Client: The target is a bacterial DUF7336 domain-containing protein: MNKVYTLSHKHTFEDEHIDEKLIGVFSSKDEALNELENYKKLEGFRDYLGGFYIQECVIDKIDNSVLNELIKTLQSDLLA

The starting nanobody, numbered sequentially like the target, is: EVQLVESGGGLVQAGGSLRLSCVASGINFRFYFMAWYRQPPGNERDWVATIARQRPNYADSVKGRFTVSRDNAKNTLYLQMNSLEPEDTATYYCWDLQHNIWGQGTLVTVSS

The two are predicted to dock like this:
């Protein structure tokens, strides 16, 4: 059974619209926490620290090669 | 509350085509990784396809026949199913990795 950890940031603006971003997908919670610490310092995030959250996701029926490709693809796409 | 709602299922003859939709509602956000799974009657839920932003991947059994795509402006994930076979009969579900949520499913029945 494969599982991953997502790091996301949710910001609710004054007009109540919501901007939610997926920051990364990680194979361990510790990796997600380390990246969270880096993102706390960035403009757009440092003033909204309460918006960060990490979630454990169990991924059934996807083998490790597909999961690794997912992680690589998401990292490349998030940098764009 | 975030919800995924599948639609487009139905009865179709072998060799036919269907297009499934999965609409996300509740929060405006970008879907970065989504997947289609299916559950044949009396069997376990099986992976069909994933899309990570713009890069799709497919299970071998559907490759060349199914196409996953999405329209981020409409918060909608699509599954185009061509050359359907009776073995494709299943309830089809969409899944959102970021929120780890599933839709309620849409039934596809392929008759011979």
């Amino acid at each position: 059974m494969n599982k991953v950890y997502t790091l996301s940031h949710k910001h609710t603006f004054e007009d109540e619209h919501i901007d939610e971003k997926l920051i990364g997908v990680f194979s361990s919670k510790d990796e997600a926490l380390n990246e969270l610490e880096n993102y706390k310092k960035l403009e757009g995030f440092r003033d909204y620290l309460g918006g960060f959250y990490i979630q454990e996701c169990v991924i059934d029926k996807i083998d490790n090669s597909v999961l690794n490709e997912l992680i690589k693809t998401l990292q490349s796409d998030l940098l764009a | 509350e975030v919800q995924l709602v599948e639609s487009g299922g139905g009865l179709v003859q072998a060799g036919g085509s269907l297009r499934l939709s999965c609409v996300a509602s509740g929060i405006n956000f970008r879907f970065y990784f989504m997947a289609w799974y299916r559950q044949p009657p009396g069997n376990e839920r099986d992976w069909v396809a994933t899309i990570a932003r713009q890069r799709p991947n497919y299970a071998d059994s559907v490759k060349g026949r199914f196409t996953v795509s999405r329209d981020n402006a409409k918060n909608t994930l699509y599954l185009q199913m061509n050359s359907l076979e009776p073995e494709d009969t299943a309830t089809y579900y969409c899944w959102d990795l970021q929120h780890n949520i599933w839709g309620q499913g849409t039934l596809v029945t392929v008759s011979s």

Consultant: Every structure and binding effect here is computed, with no binder made or tested.

Client: The first variant changes the binder's R to K at position 53, L to K at 97 and Q to T at 98. What happens?

Consultant: R53 rests against target D77, L97 against C57 and I59, and Q98 against L22 while hydrogen-bonding to S8. Predicted binding is much weaker, with no reliable pose. Lysine probably suits the nonpolar spot at I59 badly, though any of the changes could contribute.

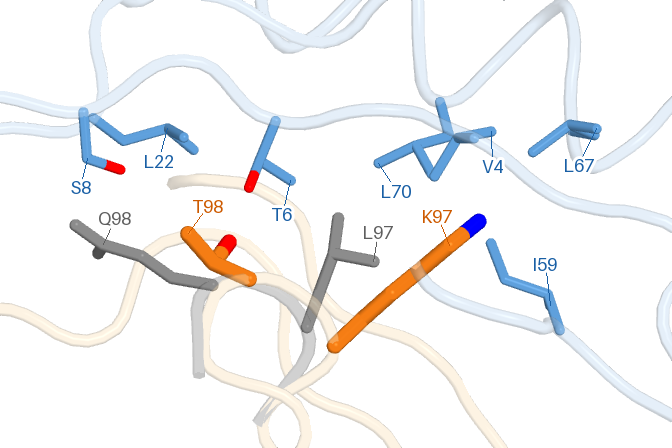
Q to T at 98 and L to K at 97, overlaid on the earlier pose near target S8, L22 and I59, with old side chains gray, new ones orange and target residues blue. Only one of the repeated predictions is pictured each time, with dashes for its possible hydrogen bonds; the text follows the consensus of the predictions, so the two can differ.

Client: What about I to T at position 27, R to S at 30, Y to L at 32 and R to Y at 55?

Consultant: I27 contacts target I18, R30 grazes E20, Y32 meets L22, and R55 forms a salt bridge with E69. This is a poorer predicted binder, without a trustworthy placement. Giving up nonpolar contact and a charge pair together may explain it.

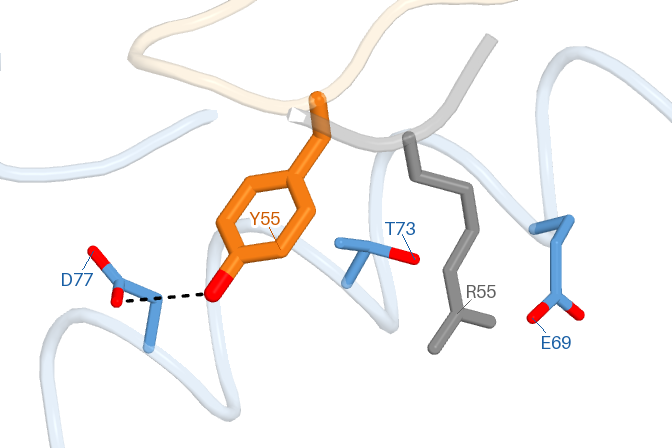
R to Y at 55, with target E69, T73 and D77.

Client: And Y to I at position 32 with L to D at 97?

Consultant: Y32 lies on target L22, and L97 on C57 and I59. The modelled interface deteriorates sharply, leaving the pose uncertain. Burying aspartate's charge against nonpolar residues would be costly.

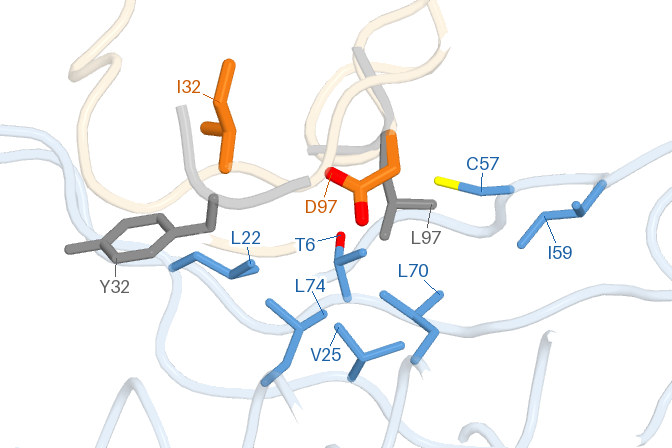
L to D at 97 and Y to I at 32, overlaid on the earlier pose near target L22, C57 and I59.

Client: How about N to S at position 28 and N to W at 57?

Consultant: The asparagines only brush target I18 and E69, respectively. The pair is predicted to strengthen binding and becomes the incumbent, the design to beat. The pose shifts: S28 contacts I18 and hydrogen-bonds to its backbone, while W57 covers V66, E69, L70 and T73. A broad ring plausibly suits that helical face, though either change may help.

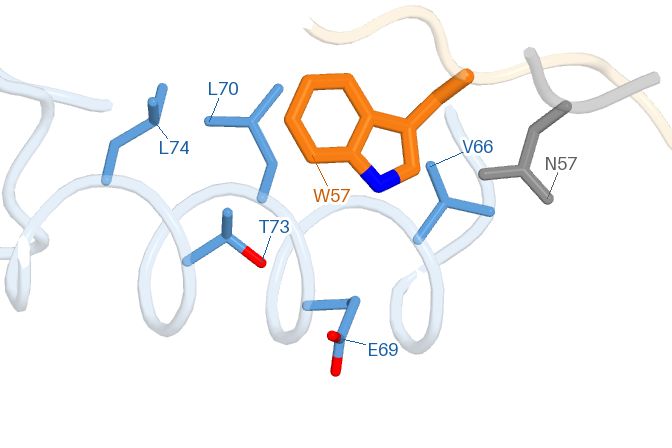
N to W at 57, with target V66, E69, L70 and T73.

Client: From there, Y to R at position 58 and Q to N at 98?

Consultant: Y58 has no lasting contact; Q98 now hydrogen-bonds to target S8, E20 and Y53, and through its backbone to Q55. Predicted binding is far weaker, and no dependable pose emerges. Asparagine may be too short for that network.

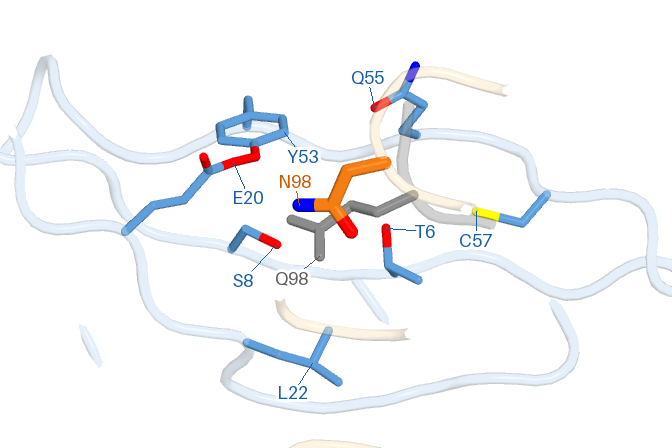
Q to N at 98, overlaid on the earlier pose near target S8, E20, Y53 and Q55.

Client: What of Y to F at position 32, F to V at 33 and L to V at 97?

Consultant: Y32 lies along target E20, K21 and L22. F33 touches V4, T6, L22, C57, I59 and L70, and L97 also touches I59. The variant is a much poorer predicted binder, with its position unresolved. Two small valines probably underfill this largely nonpolar patch.

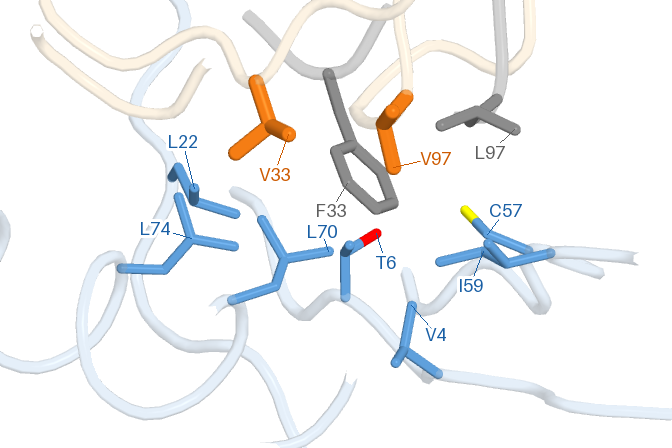
F to V at 33 and L to V at 97, with target V4, T6, C57 and I59.

Client: Suppose R to T at position 30, Y to R at 32 and R to Y at 53?

Consultant: R30 pairs with target D19, and Y32 spans E20 to L22. R53 touches L22, hydrogen-bonds to the I23 backbone and pairs with D77. These changes are predicted to weaken binding greatly, and no convincing pose remains. Removing both salt bridges may contribute.

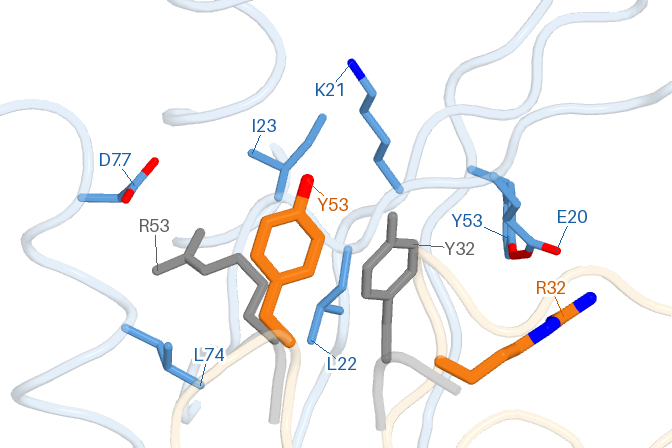
R to Y at 53 and Y to R at 32, overlaid on the earlier pose near target L22, I23 and D77.

Client: And S to I at position 28, A to L at 52 and W to N at 57?

Consultant: S28 bonds to target I18's backbone, A52 skims L70 and L74, and W57 covers V66, E69, L70 and T73. The modelled interface deteriorates. I28 loses the hydrogen bond and N57 keeps only V66. L52 settles against L70, T73 and L74, apparently without compensating.

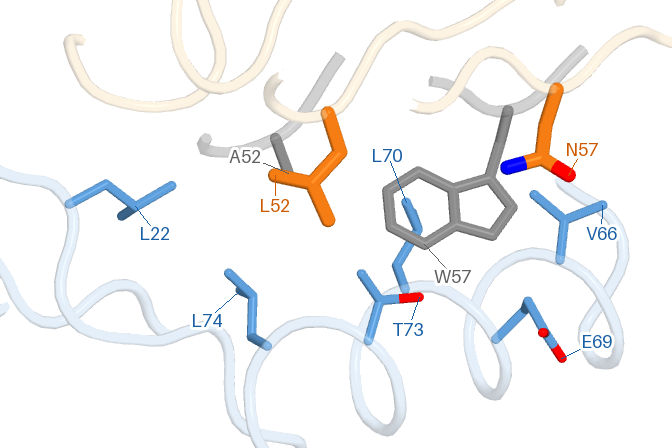
W to N at 57 and A to L at 52, with target V66, L70, T73 and L74.

Client: What about Y to M at position 32, R to K at 53, Q to N at 54 and R to K at 55?

Consultant: Y32 meets target E20 to L22, and R53 engages L22, I23 and D77. Q54 has no regular partner, and R55 now hardly reaches T73. Predicted binding is stronger, making this the incumbent. M32 and K53 preserve their predecessors' contacts, K53 adds L74, and N54 and K55 remain peripheral. Binder W47 gains target K61, while binder D46 and H99 lose bonds to K61 and E20. Slimmer side chains may fit better, but no single change can be credited.

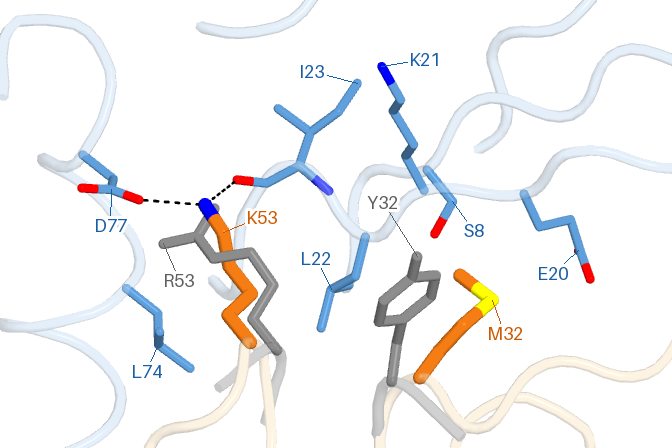
R to K at 53 and Y to M at 32, with target L22, I23, L74 and D77.

Client: Then F to I at position 33 and K to R at 53?

Consultant: F33 sits on target V4, T6 and C57; K53 engages L22, I23, L74 and D77. The modelled interface deteriorates badly. In a shifted pose, I33 moves to L22 and L74, R53 moves to L78, and binder M32 loses E20 and L22. The phenyl ring may help hold the binder on the target's strands.

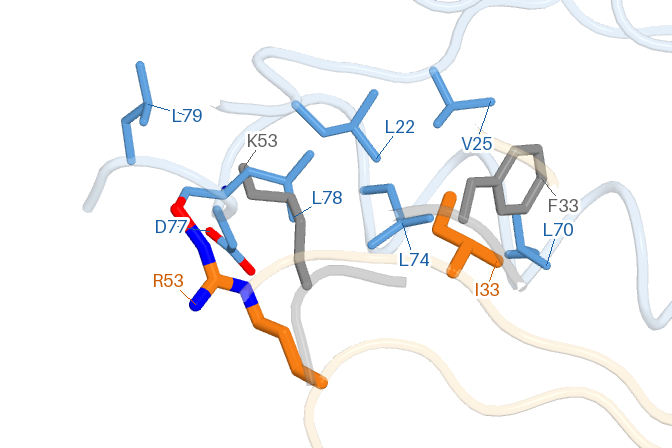
K to R at 53 and F to I at 33, with target L22, L74 and L78.

Client: How about S to T at position 28, R to S at 30, K to H at 53 and W to Y at 57?

Consultant: S28 touches target I18, R30 pairs with D19, K53 bonds to I23 and D77, and W57 covers V66, L70, T73 and L74. This is a far poorer predicted binder. T28 keeps I18, but S30 disengages and H53 merely touches D77. Y57 hydrogen-bonds to T73 but misses L74. The pose shifts and binder F33 leaves V4 and T6, suggesting disruption across the interface.

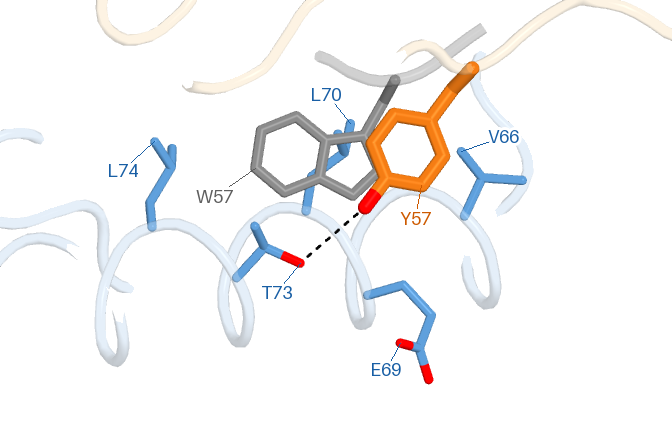
W to Y at 57, with target V66, L70, T73 and L74.

Client: And S to L at position 28, K to L at 53, W to V at 57 and H to Y at 99?

Consultant: S28, K53 and W57 have those same partners, and H99 grazes target E20 and Y53. Predicted binding is much weaker, with no credible pose. Leucine cannot reproduce lysine's polar bonds, and valine probably covers too little helix.

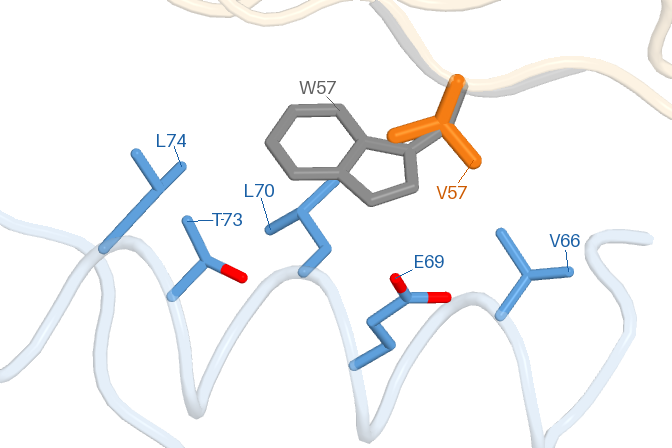
W to V at 57, overlaid on the earlier pose near target V66, L70, T73 and L74.

Client: What of M to Y at position 32 and W to K at 57?

Consultant: M32 runs along target E20 to L22, and W57 along the helix from V66 to L74. Together the changes are predicted to weaken binding. Y32 loses E20, and K57 touches only E69 and L70. Reduced helix coverage is a likely cost.

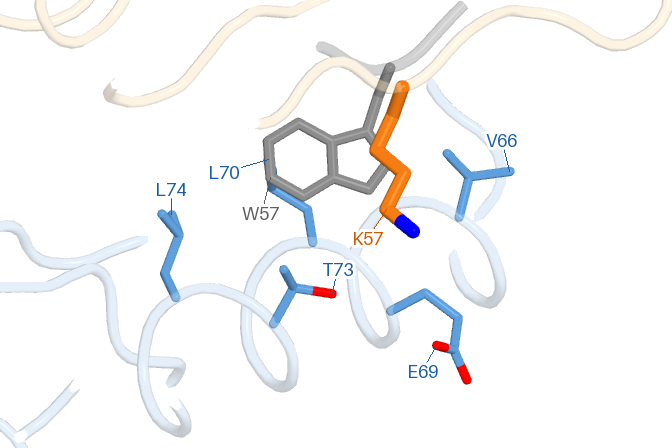
W to K at 57, with target V66, E69, L70 and L74.

Client: Suppose S to W at position 28 and M to A at 32?

Consultant: S28 rests on target I18, and M32 on E20 to L22. The result is a poorer predicted binder. W28 only skims I18 and E20, while A32 makes no consistent contact, presumably being too short.

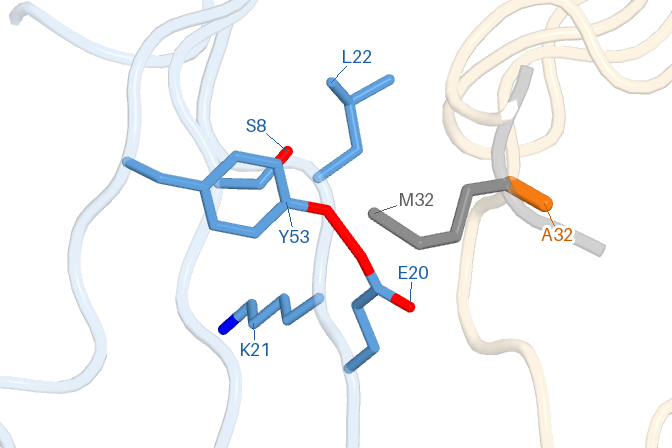
M to A at 32, with target E20, K21 and L22.

Client: And R to N at position 30, F to L at 31 and W to Q at 95?

Consultant: R30 pairs with target D19, F31 has no stable partner, and W95 just brushes V58. The modelled interface improves, and this becomes the incumbent. N30 contacts E20 and hydrogen-bonds to its backbone, while L31 and Q95 stay marginal. Binder F33, T50 and A52 gain target I59, L70 and L74, respectively, though M32 loses E20 and K53 loses L74. The backbone bond and added packing may outweigh the lost salt bridge.

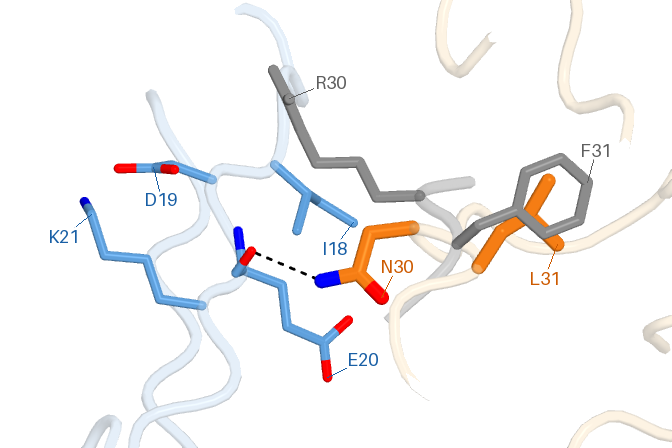
R to N at 30 and F to L at 31, with target D19 and E20.

Client: What about N to S at position 30, M to A at 32, F to Y at 33 and L to M at 97?

Consultant: N30 bonds to target E20, M32 touches L22, F33 covers V4, T6, C57 and I59, and L97 meets I59. Predicted binding is far weaker, and the placement is unreliable. Shortening two contacting side chains may hurt, as may a hydroxyl in F33's largely nonpolar site.

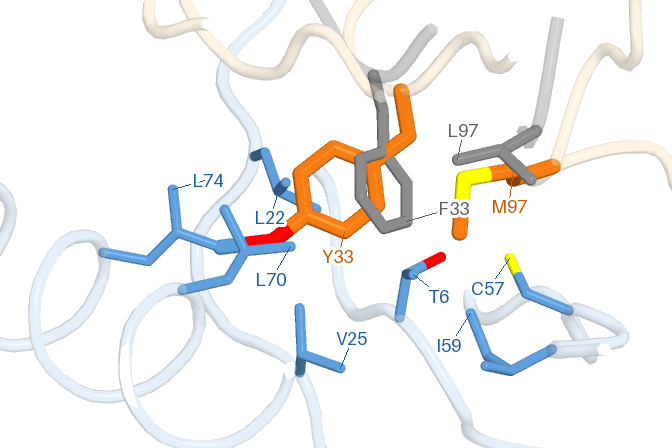
F to Y at 33 and L to M at 97, with target T6, C57 and I59.

Client: How about N to R at position 30, K to R at 53 and W to N at 57?

Consultant: N30 bonds to target E20's backbone, K53 to those of L22 and I23, and W57 covers V66, L70, T73 and L74. The modelled interface deteriorates greatly. R30 scarcely touches E20, R53 gives up I23 while reaching L74 and L78, and N57 retains only V66. Lost backbone bonds and helix coverage probably add up.

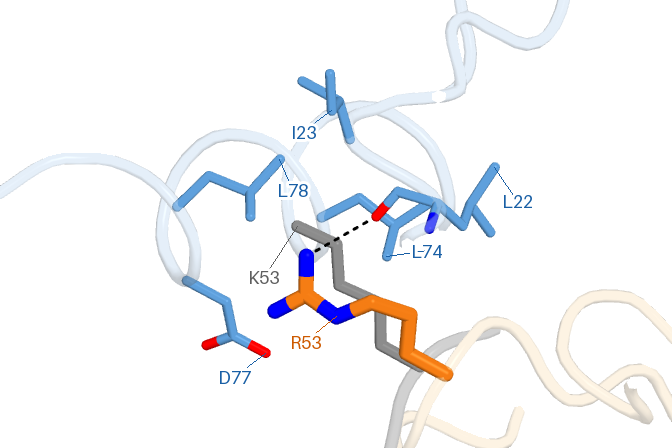
K to R at 53, with target L22, I23, L74 and L78.

Client: And K to R at position 53 with W to L at 57?

Consultant: K53 holds target L22 and I23, and W57 spans V66 to L74. This pair is predicted to weaken binding substantially. R53 keeps only L22, and L57 touches V66, E69 and L70 but misses T73 and L74. Nonpolar character without tryptophan's breadth may be insufficient, though the arginine could share responsibility.

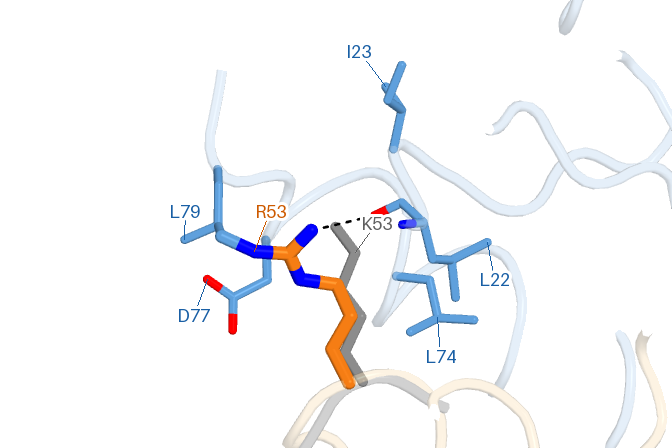
K to R at 53, with target L22 and I23.

Client: Which design is best overall?

Consultant: The incumbent that gained N30, L31 and Q95, which also carries S28, M32, K53, N54, K55 and W57. It is a far better predicted binder than the start, with a moderately confident interface: EVQLVESGGGLVQAGGSLRLSCVASGISFNLMFMAWYRQPPGNERDWVATIAKNKPWYADSVKGRFTVSRDNAKNTLYLQMNSLEPEDTATYYCQDLQHNIWGQGTLVTVSS

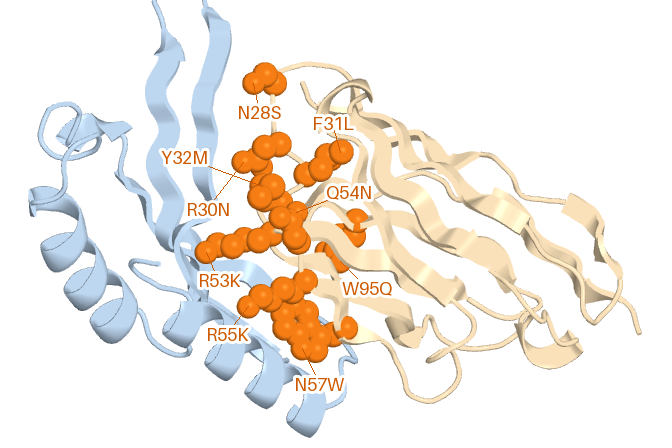
The final complex, with the target pale blue, the binder pale orange and side chains differing from the start as orange spheres.

Client: What does this target want from a binder?

Consultant: The predictions favor nonpolar cover on two patches. Binder W57 spreads over the helix at V66, L70, T73 and L74, supported by T50 and A52. Binder F33 covers V4, T6, C57 and I59 on the strands, with L97 joining it at I59 and M32 nearby on L22.

Around these, they favor hydrogen bonds from binder N30 to target E20's backbone, K53 to the L22 and I23 backbone, and Q98 to S8 and Q55. In the binder's unchanged framework, Y37 bonds to target D60's backbone, E44 pairs with K61, and W47 rests on K61, I62 and V66.

They disfavor smaller residues at binder positions 33 and 57, alanine at 32, charge at 97, shorter side chains at 98 and a return to arginine at 53. Because changes always come in groups, each preference is an inference.